# Reshaping an antibody's interface with a cupredoxin

The target is a cupredoxin domain-containing protein from Betaproteobacteria.

Target sequence: MLAGAATAGGLAGLSGVTAAIAADAVVDVEIKGNLFVPEAVTITPGTTVRWTNHERRTTHSVLFPAESLESERLLPGDSWQRKFDKPGRHPYTCGPHAEMKGLVVAEQVPFPPK

Starting Fv, numbered sequentially along its heavy (HC) and light (LC) chains: VH: QVQLVQSGAEVKKPGSSVKVSCKASGGTFDKGYISWVRQAPGQGLEWMGWILQEFGDTNYAQKFQGRVIITADESSNTAYMELNSLKSEDTAVYYCAKLLRYKISPGNTDHTHRLEIWGQGTMVTVSS VL: DIVLTQTPLSLPVSLGDQASISCRSSQSLLYSSGNTDLHWYLQKPGQSPKLLIYKVSNRFSGVPDRFSGSGSGTDFTLKISRVEAEDLGVYFCSQLSHDLRWTFGAGTKLELK

All structures and binding effects here are computed, and none has been tested by experiment.

## Charged contacts at target R73, R56 and D78

Step 1 makes two swaps, LC D37R and LC S97T. The aspartate forms a salt bridge with target R73, and the serine's backbone hydrogen-bonds to the same residue. The pair is predicted to destabilize the complex, so the starting design remains the running best. No reliable pose emerges, though repulsion between arginines is a plausible cause.

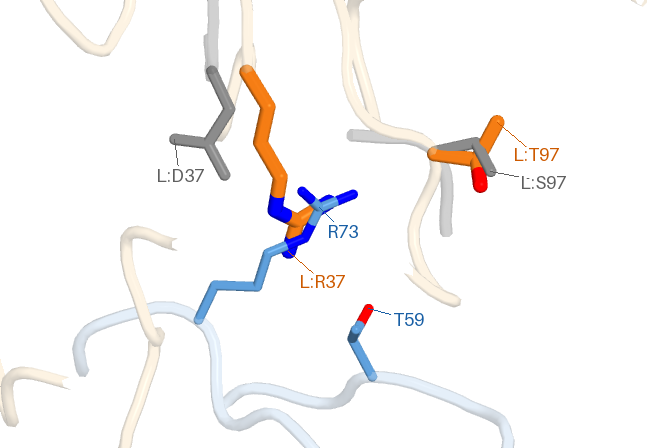
LC D37R and S97T on the earlier pose near target T59 and R73, with old side chains gray, new ones orange and target residues blue. Dashes in these pictures mark polar contacts in a single prediction; only those that persist from model to model count as bonds in the text.

Step 2 combines HC F55L and HC T112K. The phenylalanine rests against target R56, while the threonine grazes target E72 and S79. Predicted stability is about the same, and neither swap is kept. Leucine preserves the packing, suggesting that a ring is unnecessary, and lysine only brushes target E72.

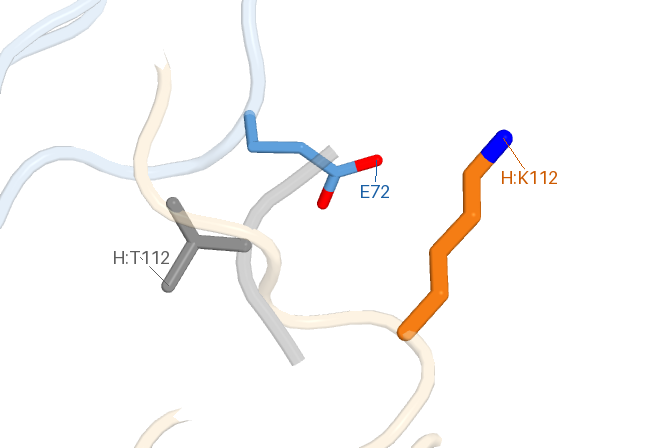
HC T112K beside target E72, with the old binder laid onto the new pose.

In step 3, HC D57S and HC R101G replace the salt-bridge partners of target R56 and D78, respectively. The variant is predicted to destabilize the complex and is dropped. It cannot be placed with confidence; losing complementary charges may be responsible, but neither swap is tested alone.

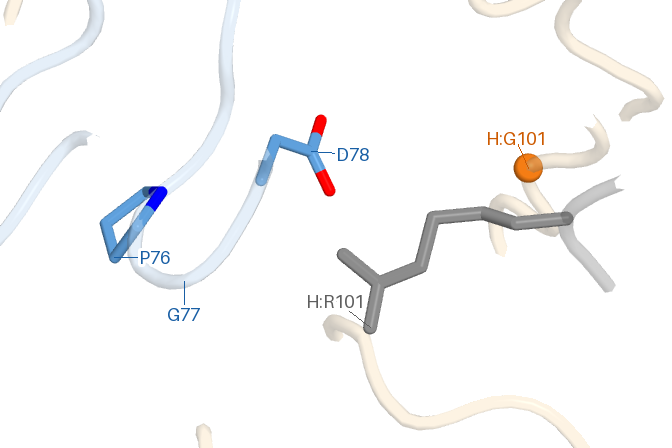
HC R101G near target P76, G77 and D78.

Step 4 tries HC R101K, opposite target D78, with HC T112P, where threonine skims target E72 and S79. Modeled stability hardly moves, and the running best stands. Lysine retains the salt bridge and hydrogen-bonds to the backbone of target G77, while proline lies against target E72. Either positive side chain appears to suit this acidic spot.

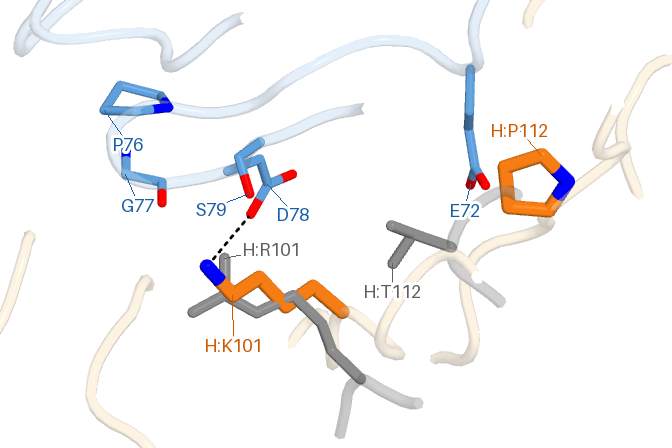
HC R101K and T112P with target E72, G77, D78 and S79.

## HC CDR3 and the LC loops around target T59 and R73

Step 5 pairs HC N108A with LC N35W. The HC asparagine hydrogen-bonds to target D85 and the K83 backbone, and the LC asparagine to target E70. The predicted effect is neutral, and both are set aside. Alanine makes no lasting contact, while tryptophan leans on target R73. The old bonds may be dispensable, or the new packing may offset their loss.

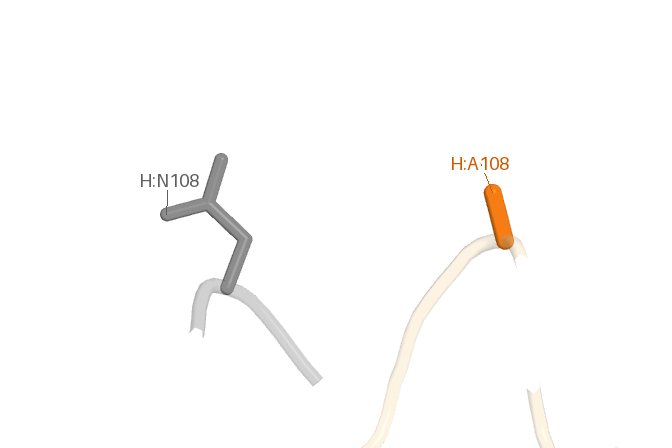
HC N108A, with the old binder laid onto the new pose and no target residue close enough to draw.

Step 6 introduces LC Y31F and LC L100Q. The tyrosine hydrogen-bonds to target T59 and touches P96; the leucine nestles among target R57, T59, L75 and P76. Together the swaps are predicted to destabilize the complex, and are discarded. There is no trustworthy pose to inspect, but either removing the hydroxyl or putting an amide against a partly hydrophobic patch could be costly.

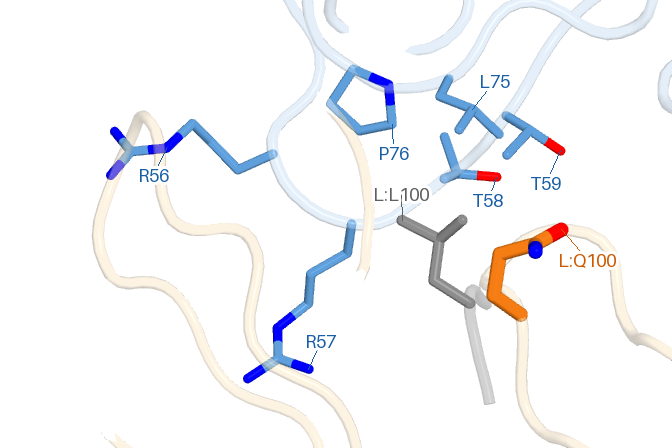
LC L100Q among target R57, T59, L75 and P76.

Step 7 makes HC T58G and LC D37G. The threonine's backbone bonds to target R57, and the aspartate pairs with target R73. Little change in stability is predicted, so the running best stays. The backbone bond survives, as it needs no side chain, while LC G37 loses steady contact. The pose shifts, and HC H113 bonds to the backbone of target R73. The salt bridge seems replaceable.

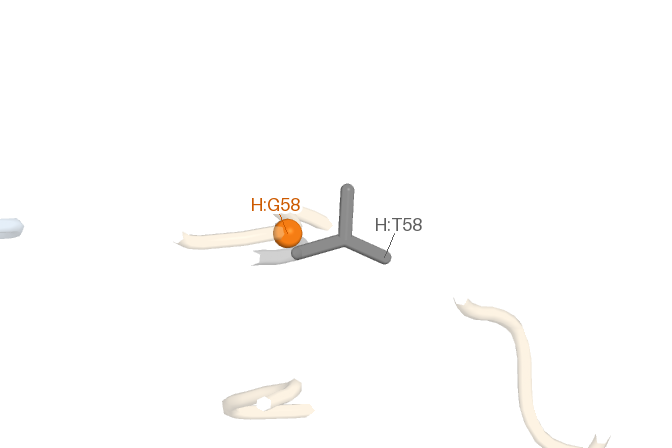
HC T58G, with no target residue near enough to show.

Step 8 brings HC N108D and LC D37Y, altering the partner of target K83 and D85 and, again, that of target R73. This combination is predicted to stabilize the complex greatly and becomes the running best. HC D108 has no steady contact, but LC Y37 packs against target R73 and hydrogen-bonds to its backbone and to target E72. A ring with a hydroxyl probably suits these oppositely charged neighbors better than a lone negative charge, although the HC swap may also contribute.

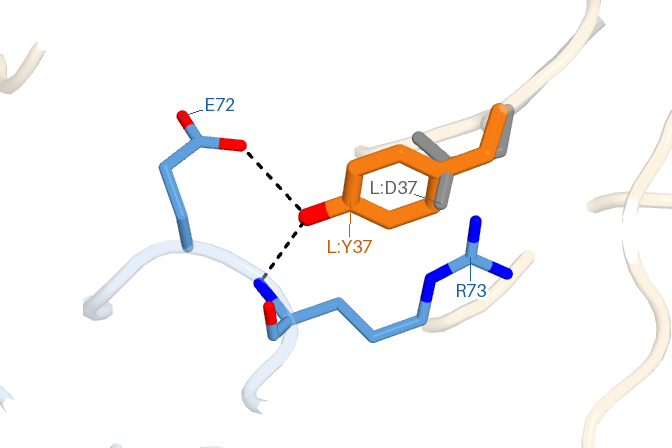
LC D37Y beside target E72 and R73.

Step 9 adds HC D110S and LC H98D. In the running best, the aspartate has no persistent partner, while the histidine hydrogen-bonds to target T58, T59 and H97. The swaps are predicted to stabilize the complex, and both are carried forward. HC S110 also lacks a steady partner, whereas LC D98 bonds to target T59 through backbone and side chain and forms a salt bridge with target R73. Giving that arginine an acidic partner again may explain the gain.

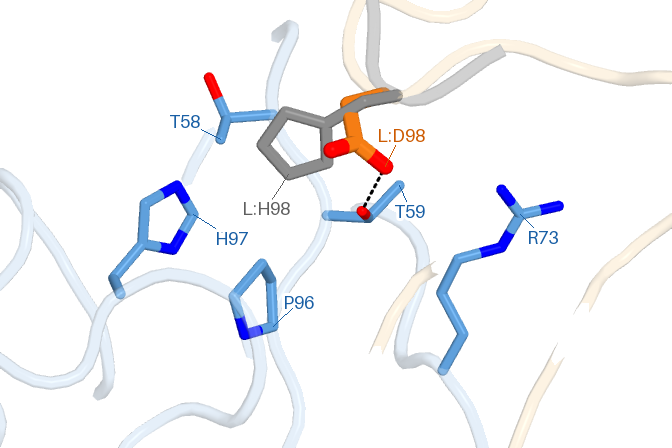
LC H98D with target T58, T59, R73 and H97.

Step 10 tests HC H111S with LC Y37D. Both old residues hydrogen-bond to target E72, and the tyrosine also holds target R73. The pair is predicted to destabilize the complex severely and is rejected. Serine scarcely reaches target E72, and aspartate recovers its salt bridge without the ring's contacts. Read alongside step 8, this points to the tyrosine's importance, though neither step isolates it.

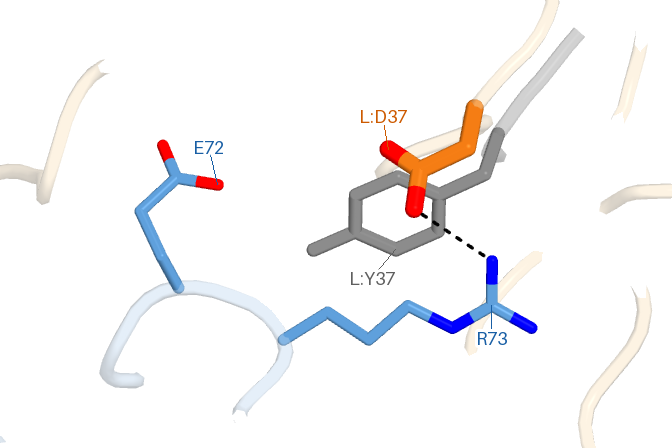
LC Y37D next to target E72 and R73.

Step 11 is a single swap, LC Y31G. This tyrosine lies against target R73 and P96 and bonds to target T59 and the H60 backbone. Removing it is predicted to destabilize the complex, so it stays. Glycine makes no steady contact, and new packing by LC D98 and L100 apparently cannot compensate.

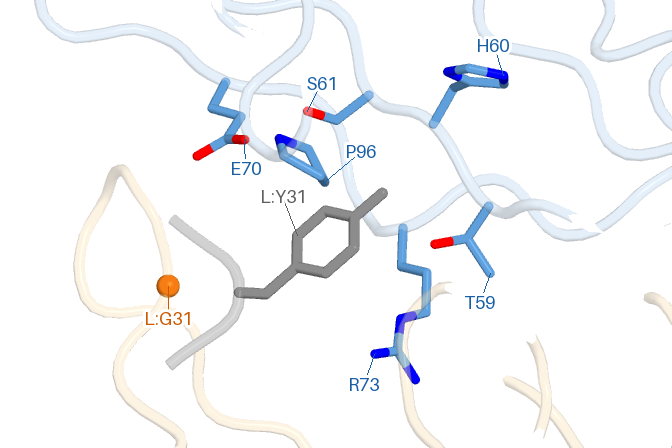
LC Y31G amid target T59, H60, R73 and P96.

## The target's R57 loop and neighboring strands

Step 12 makes HC N59R, where asparagine only skirts target R57. The complex is predicted to be about as stable as before, and the swap is left out. The two arginines sit close together; perhaps their flexibility limits the cost of like charges.

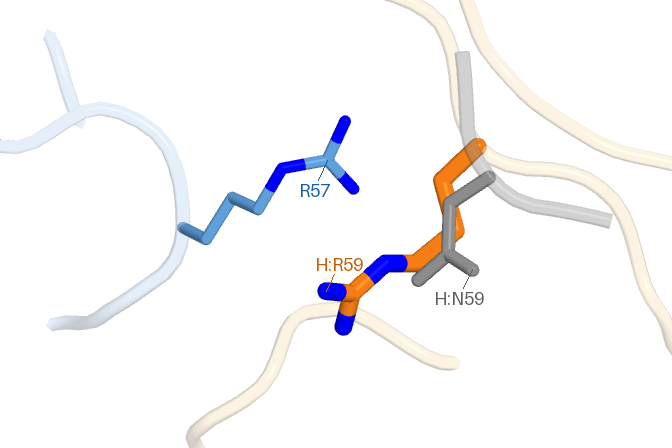
HC N59R beside target R57.

In step 13, HC D108F replaces an aspartate that now just grazes target W80. The swap is predicted to stabilize the complex and joins the running best. Phenylalanine packs against target R50 and S79, and the pose shifts: HC I104 meets target Q81 and HC S105 bonds to target R50, while HC F55's packing and HC D57's salt bridge with target R56 are lost. Aromatic rings pair well with arginine, and the strand contacts likely outweigh the losses.

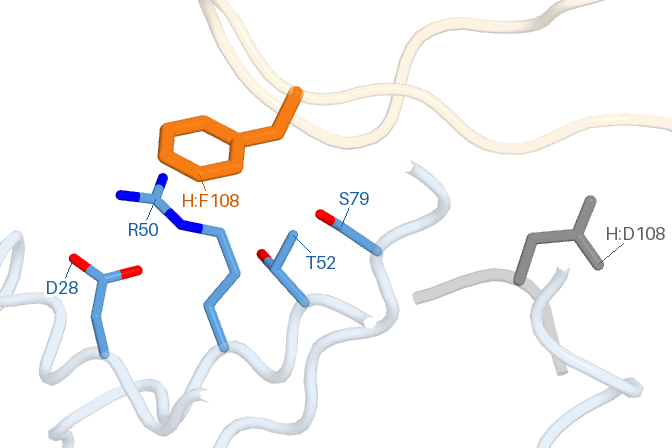
HC D108F near target D28, R50, T52 and S79, with the old binder laid onto the new pose.

Step 14 couples HC S110L with LC L100V. The serine now hydrogen-bonds to target D78, and the LC leucine touches target R57, T59 and P76. These swaps are predicted to destabilize the complex and are not adopted. HC L110 touches target E72 and D78 without the hydrogen bond, and the shorter LC V100 misses target T59. LC Y31 and Y37 also lose bonds to the target's backbone. Either swap could be responsible.

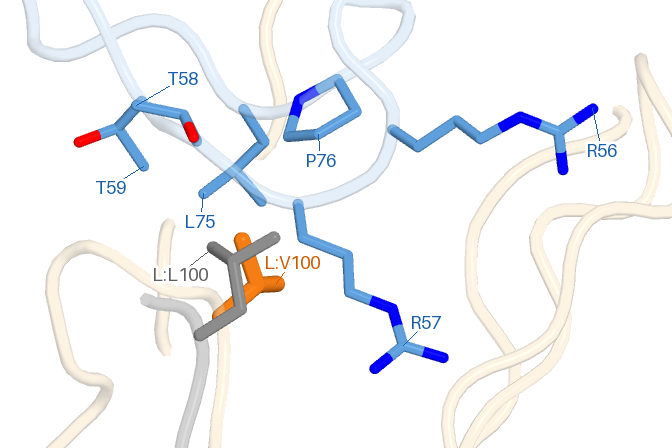
LC L100V among target R57, T59, L75 and P76.

## The whole interface

The best design comes from step 13 and carries HC N108F, HC D110S, LC D37Y and LC H98D. Together they are predicted to stabilize the complex greatly relative to the start, with a confidently modeled interface.

Final design: VH: QVQLVQSGAEVKKPGSSVKVSCKASGGTFDKGYISWVRQAPGQGLEWMGWILQEFGDTNYAQKFQGRVIITADESSNTAYMELNSLKSEDTAVYYCAKLLRYKISPGFTSHTHRLEIWGQGTMVTVSS VL: DIVLTQTPLSLPVSLGDQASISCRSSQSLLYSSGNTYLHWYLQKPGQSPKLLIYKVSNRFSGVPDRFSGSGSGTDFTLKISRVEAEDLGVYFCSQLSDDLRWTFGAGTKLELK

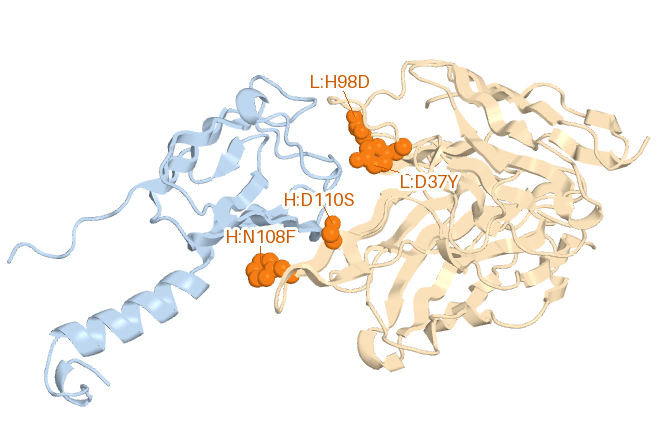
The final complex, with the target pale blue, the binder pale orange and side chains that differ from the start as orange spheres.

The predictions favor aromatic rings against the target's arginines: tyrosines at LC 31 and LC 37 to pack around target R73 and supply hydrogen bonds, and phenylalanine at HC 108 against target R50. Single swaps support LC Y31 and HC F108 directly. Paired swaps also suggest aspartate at LC 98 beside target T59, a small polar residue at HC 110 facing target D78, and leucine at LC 100 against target R57, T59 and P76.

They argue against stripping either tyrosine's ring and, less certainly, against arginine at LC 37, a shorter or polar residue at LC 100, or removing the charges at HC 57 and HC 101 together in the starting pose.